The starting design is a 70-residue helical minibinder, set against an RNA polymerase sigma-70 region 2 domain-containing protein from Microcystis.

Target sequence: MLLSLNKTQNNSRQKHQSVTAEANLLKQLSLGEQKAFWSLWLSHQEYLYCRCINWMGGNRKDAEEALSRATIKAWEKLPIHAEKITNPQAWLTRMTHNVCVDIHREN

Starting binder sequence: SEEAFRELSPGDQQAFADFLAENPIAMGRVVDRLKGDPEKLTQFLAQGFAALLEDPENEPFQEFLRRLAA

Here is the predicted structure of the unmutated complex.
């Protein structure tokens, strides 16, 4: 199934989507087109996971917990805030960092 | 439910497995976290899983979603 979904081909362009492409995804989210969340999240999830690893001191179990909470929070919050977001990577990074802080307080 | 999942086409079953695998780091944890909220779990899967299907309107998939919502 992944191979058939990739027949339209993920472009071999840069890992990060262009600023215009991300602005379009954010506009789609603000209009209620929630499928756009997935496109935006997949382009950032590995970067955010690496940031979680660093913030959790190399602890992969805590980083995975942080990323899982961040996934749900981003899925819930991005449509609400999308109209005002000018830098989605920075916004997602700040939100994910706050999740890591919460986990530290729980530990 | 497991019975509704079995009614999915082999291709749709594989699409679900691929959806989980494309997020290998956290997706199992996301699903586990959402199990306490069946409406959100169904909505999340419908949005993410449906994006991977060529025909998200197929009846086996729609029945799978309805069963998750029950």

The binder lays its second, third and fourth helices across a helical face of the target. Binder F19, M27 and F44 rest on the target's W38, while V30 and L34 cover the target's I72. Helix 4 runs past the target's W75, and binder R29, R33 and K40 form salt bridges with target glutamates.

All structures and binding changes here come from a computational model, and none is measured. Each variant is compared with the baseline, the best design up to that point.

## Variant 1: Q43R + F49Y

Both positions are in binder helix 4, where Q43 lies against the target's W75 and F49 has no lasting target contact. The predicted effect of Q43R + F49Y on binding is strongly positive, and this becomes the baseline.

R43 stays on W75, and binder Y49 still makes no steady contact. The pose shifts: binder L20 and A51 replace F19 and N23 on the target's W38, and binder E54 reaches the target's K35. Arginine stacks well on aromatic rings, which may help, but neither substitution is tested alone.

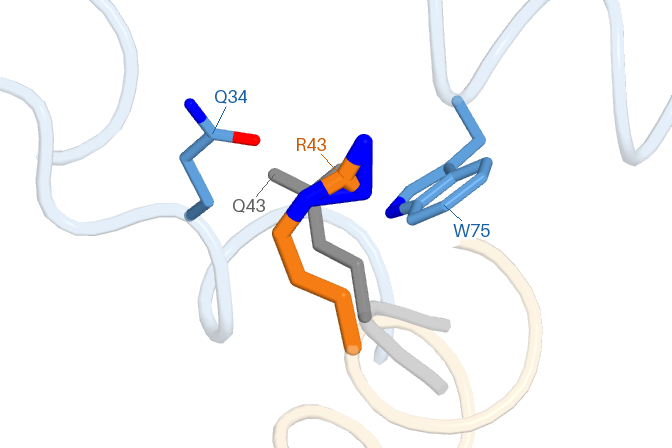
Q43R near target Q34 and W75, with the old side chain in gray, the new one in orange and target residues in blue. Dashes in these pictures mark polar contacts in a single prediction; the text counts only contacts that most of the models share.

## Variant 2: I25P

Binder I25, in the loop before helix 3, touches the target's Q45, E46, Y49 and L67, and its backbone hydrogen-bonds to Q45. If we introduce I25P, what we see is about the same predicted binding, so the baseline stays.

Proline only grazes the target and loses the hydrogen bond. Its rigidity may compensate by steadying the loop.

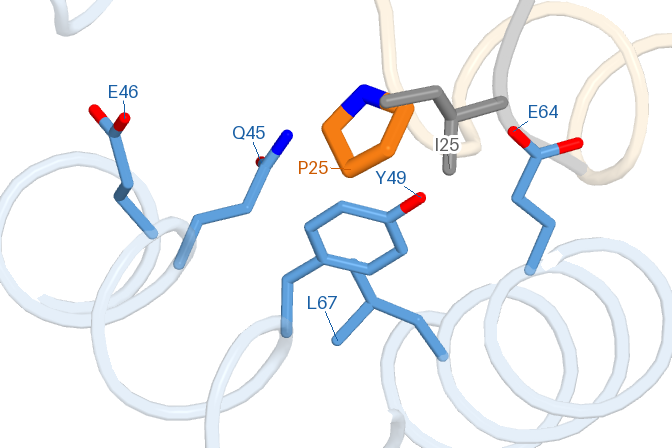
I25P beside target Q45, E46, Y49, E64 and L67.

## Variant 3: K40I + Q47W + L52V

In binder helix 4, K40 leans on the target's W75 and pairs with E76. Q47 hydrogen-bonds to W75 and touches target Q34 and K35, while L52 brushes target L42. The model places K40I + Q47W + L52V far below the baseline.

No reliable pose emerges. Losing a salt bridge and crowding a polar site with tryptophan are both plausible causes.

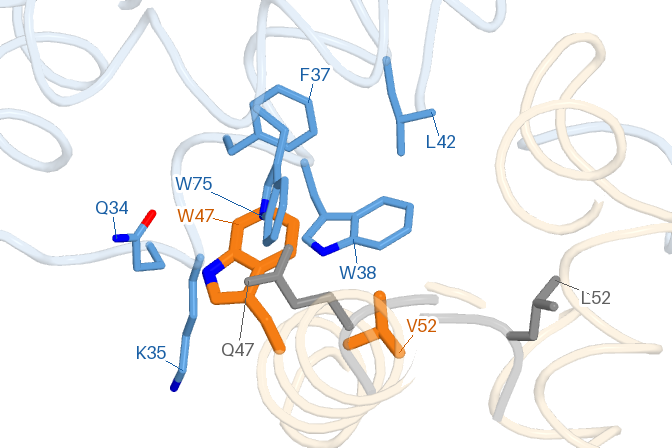
Q47W and L52V with target Q34, K35, F37, W38, L42 and W75.

## Variant 4: L20S + A50M

Binder L20, in helix 2, sits on the target's W38, and A50, in helix 4, skims the target's K35. Assuming the binder acquires L20S + A50M, the complex is expected to be much less stable.

Both new residues make only glancing contact. The pose shifts, and binder I25, A26 and A51 each lose a contact. Serine's poor cover for the tryptophan is a likely cause, though A50M may contribute.

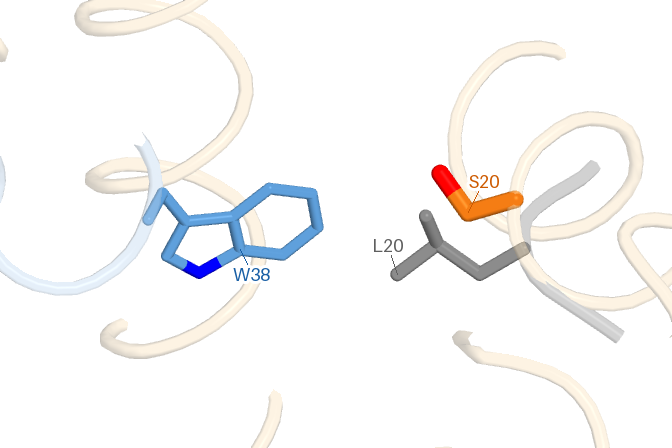
L20S next to target W38.

## Variant 5: R33Y + Q47F

Binder R33, in helix 3, pairs with the target's E65 and lies along S68, R69 and I72, while Q47 hydrogen-bonds to the target's W75. The predicted outcome for R33Y + Q47F is a large loss of affinity.

The model cannot place this binder with confidence. The two aromatic rings remove both a charge and a hydrogen-bonding amide, and either could matter.

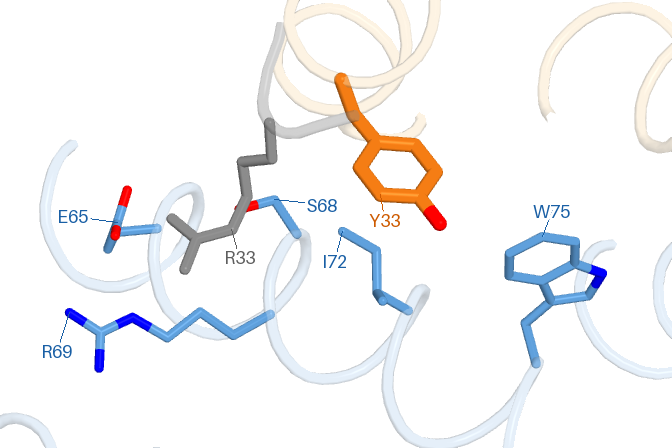
R33Y, laid onto the earlier design's pose, with target E65, S68, R69, I72 and W75.

## Variant 6: I25P + K40R + A51V

Binder I25 contacts the target around Q45 and Y49, K40 meets target W75 and E76, and A51 rests on target W38. The computed effect of I25P + K40R + A51V is positive, and all three carry forward as the new baseline.

P25 touches the target's E64, R40 keeps both of lysine's contacts, and V51 spans target K35 and W38. Binder Q47 adds a hydrogen bond to target Q34, while E54 lets go of K35. Since I25P alone was neutral, the gain probably involves the other two, perhaps through valine's extra nonpolar surface.

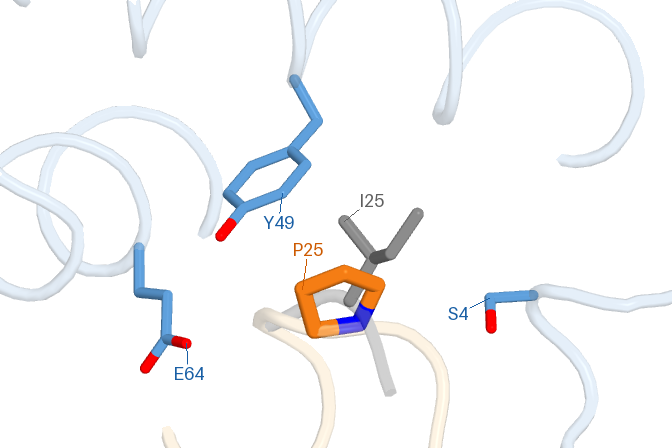
I25P with target S4, Y49 and E64, the old binder laid onto the new pose.

## Variant 7: Q47I

Binder Q47 now hydrogen-bonds to both Q34 and W75 of the target and also touches K35. If we introduce Q47I, the model predicts much looser binding.

Isoleucine fits against target Q34, K35 and W38 but can make neither hydrogen bond. The site appears to need a polar group, which also fits the results for variants carrying tryptophan or phenylalanine here.

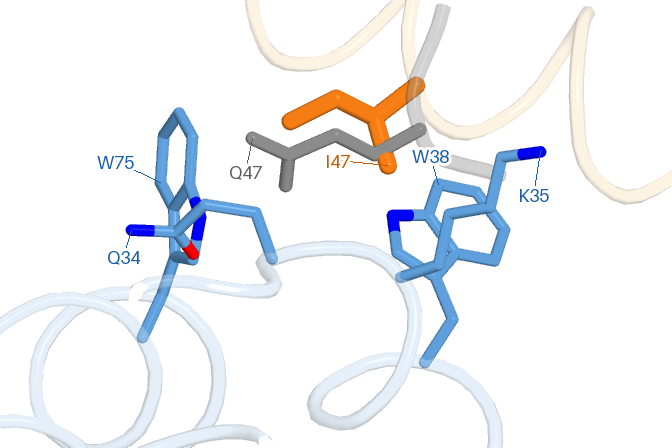
Q47I among target Q34, K35, W38 and W75.

## Variant 8: R43K + G48L

In binder helix 4, R43 lies on the target's W75 and G48 just reaches the target's W38. Modelling puts R43K + G48L well below the baseline.

K43 has no steady contact, and L48 only grazes the two tryptophans. The pose shifts, taking binder L20 and A26 off some of their partners. Lysine may stack less well than arginine, or leucine may be too bulky for glycine's place.

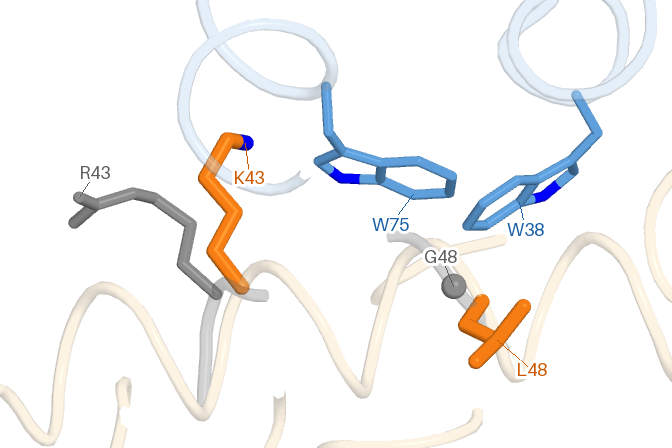
G48L and R43K with target W38 and W75, the old binder laid onto the new pose.

## Variant 9: L20M + R33H + R43E

Binder L20 touches target L3 and W38, R33 pairs with target E65, and R43 rests on target W75. With L20M + R33H + R43E, the modelled complex is far less stable.

M20 and E43 stay on their tryptophans, while H33 keeps target I72 and offers E65 a hydrogen bond in place of the salt bridge. Binder M27 loses target W38. Removing two positive charges near the target's glutamates may be the cost, though the three effects cannot be separated.

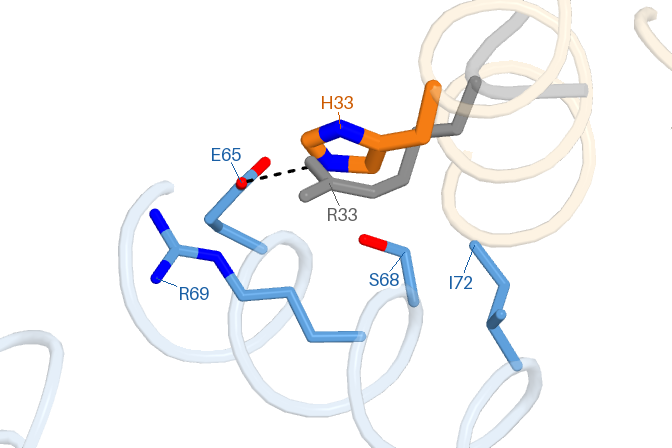
R33H facing target E65, S68, R69 and I72.

## Variant 10: A26L + R33Q

Binder A26, in the loop, nestles against target E64, L67 and S68, and R33 makes its salt bridge with E65. The prediction for A26L + R33Q is a steep drop in affinity.

There is no dependable pose to inspect. Leucine may overfill alanine's space, and glutamine cannot supply arginine's charge.

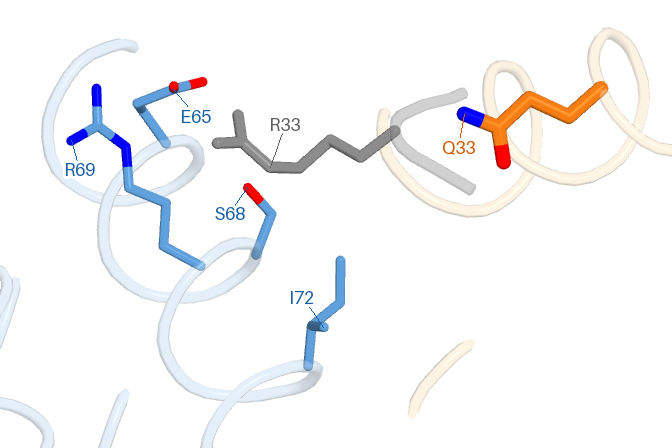
R33Q, laid onto the earlier design's pose, with target E65, S68, R69 and I72.

## Variant 11: E57D

Binder E57 sits in the loop after helix 4, without a steady target contact. The predicted effect of E57D is neutral, and the baseline is unchanged.

Aspartate makes no lasting contact either, as expected for a like-charged swap outside the interface.

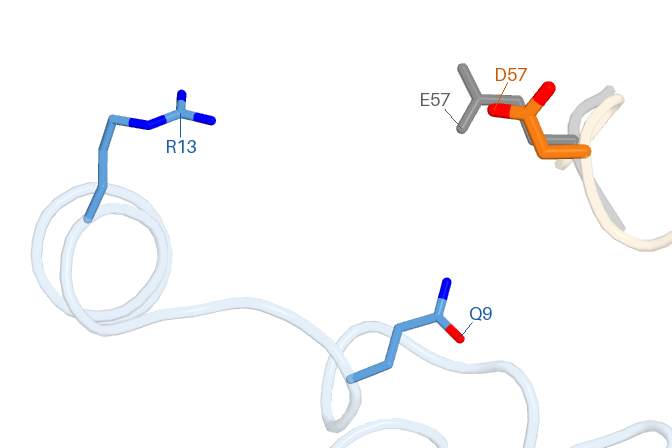
E57D with target Q9 and R13.

## Variant 12: N23A + L34V

Binder N23, in helix 2, brushes the target's first three residues, and L34, in helix 3, touches target I72 and W75. If we introduce N23A + L34V, predicted binding is much weaker.

A23 loses touch with the target, V34 reaches only I72, and binder R40 comes off W75. The shorter valine may leave a gap in this nonpolar patch, but N23A could share the blame.

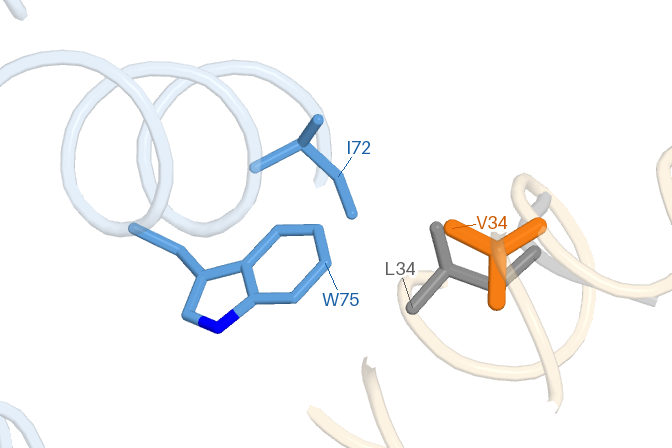
L34V beside target I72 and W75.

## Variant 13: R33L

Binder R33 pairs with the target's E65 and lies against I72 and the like-charged R69. The model ranks R33L far below the baseline.

Leucine packs against target S68, R69 and I72, but the salt bridge is gone and the pose shifts. This single substitution suggests that pairing with E65 outweighs any repulsion from R69, consistent with the variants carrying tyrosine, histidine or glutamine here.

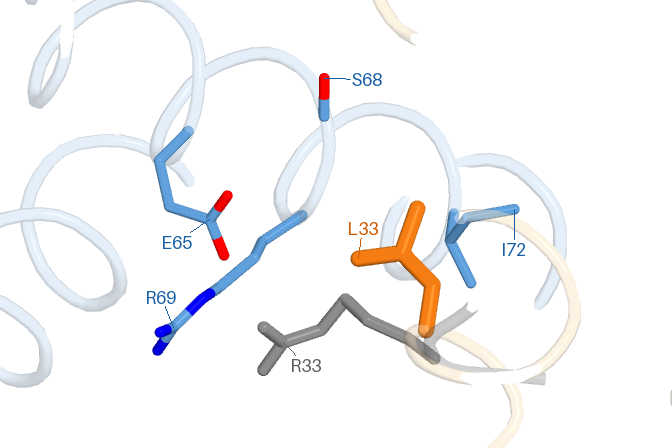
R33L with target E65, S68, R69 and I72.

## Variant 14: P25S

Binder P25 touches the target's E64 from the loop. Assuming the binder acquires P25S, the complex is predicted to be much less stable.

Serine only skims target L3 and Q45. Binder A26 loses target E64, and binder L20 and F44 each lose an interaction with target W38. Isoleucine and proline performed alike here, so the loop may need nonpolar bulk or restricted motion, and serine provides neither.

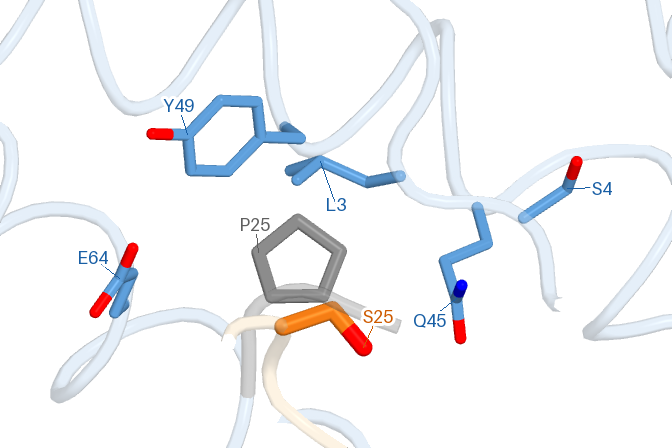
P25S near target L3, S4, Q45, Y49 and E64.

## Variant 15: V51A + E57D

Binder V51 covers target K35 and W38, while E57 lies outside the interface. The predicted outcome for V51A + E57D is a loss of affinity.

A51 keeps only W38, D57 stays out of contact, and binder F44 loses its backbone hydrogen bond to W38. Because E57D alone was neutral, V51A is the likely cause, supporting a role for valine in variant 6.

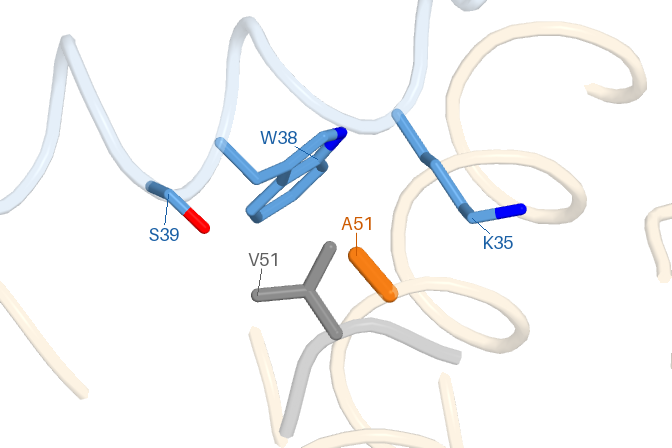
V51A against target K35, W38 and S39.

## Variant 16: L34R + V51P + E54K

Binder L34 touches target I72 and W75, V51 covers target K35 and W38, and E54 grazes K35. The computed effect of L34R + V51P + E54K is strongly negative.

The model finds no convincing pose. Each substitution has a possible cost: arginine brings charge to a nonpolar patch, proline disrupts helices, and lysine faces another lysine.

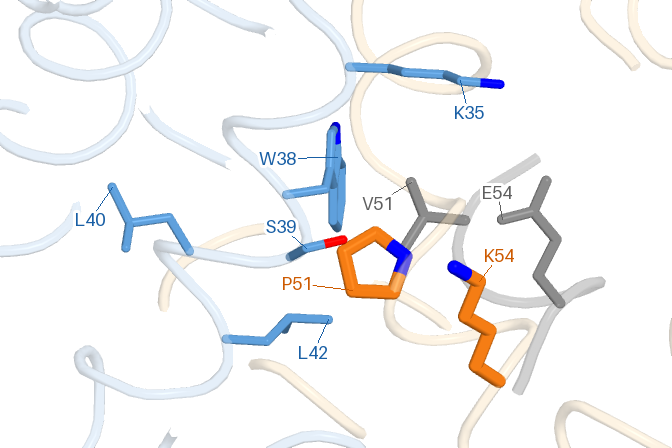
V51P and E54K, laid onto the earlier design's pose, with target K35, W38, S39, L40 and L42.

## Variant 17: F19L + R40Y

Binder F19, in helix 2, touches target L3, and R40 lies on target W75 while pairing with E76. If we introduce F19L + R40Y, we see far looser binding in the model.

L19 moves to target L2. Y40 keeps W75 and hydrogen-bonds to E76, but that salt bridge disappears, as does the one from binder R29 to target E64. The lost charge pairs may explain the drop, though F19L is not ruled out.

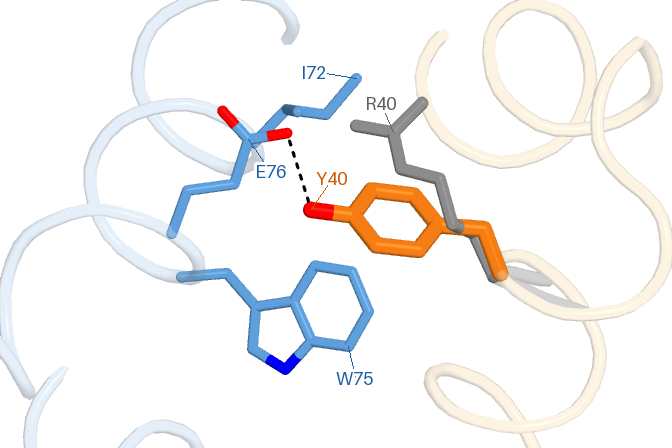
R40Y with target I72, W75 and E76.

## Variant 18: P24I

Binder P24, in the loop before helix 3, touches target L3 and Q45. The model places P24I above the baseline, and the substitution is kept.

I24 touches only Q45. Elsewhere, binder F44 gains target F37 and E54 pairs with target K35, while Q47 packs less against target W75. The local contacts do not explain the gain, though a change in the loop may let helix 4 seat better.

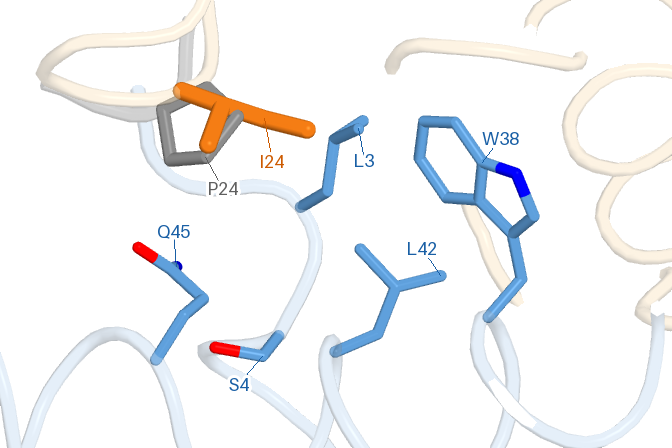
P24I with target L3, S4, W38, L42 and Q45.

## The resulting design

The best design overall carries P24I + I25P + K40R + Q43R + F49Y + A51V. It has a confidently modelled interface and is predicted to bind far better than the start.

Final binder sequence: SEEAFRELSPGDQQAFADFLAENIPAMGRVVDRLKGDPERLTRFLAQGYAVLLEDPENEPFQEFLRRLAA

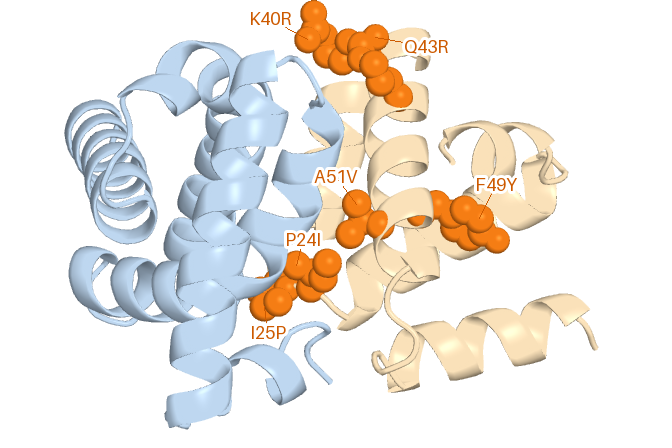
The final complex, with the target in pale blue, the binder in pale orange and side chains that differ from the start as orange spheres.

## What this target wants

The predictions favor nonpolar cover for the target's W38, I72 and W75. Binder L20, M27, F44 and V51 surround W38, V30 and L34 cover I72, and F44 also reaches W75. Valine appears better than alanine at binder position 51, and variants that shrink L20 or L34 fare poorly, though always alongside another substitution.

Around this core, the model favors specific polar partners. The clearest are binder R33 for the target's E65, and binder Q47 for the target's Q34 and W75. Binder R29 and R40 add salt bridges to target glutamates, and R43 lies on W75. In the binder's loop, the predictions favor isoleucine at 24 and proline or isoleucine at 25.

They argue against nonpolar replacements at binder positions 33 and 47, serine at 25 and, less certainly, added bulk at 26 or 48. One new contact is also a poor guide: the salt bridge from binder E54 to target K35 appears in the final design, but also in several variants predicted to bind much more weakly.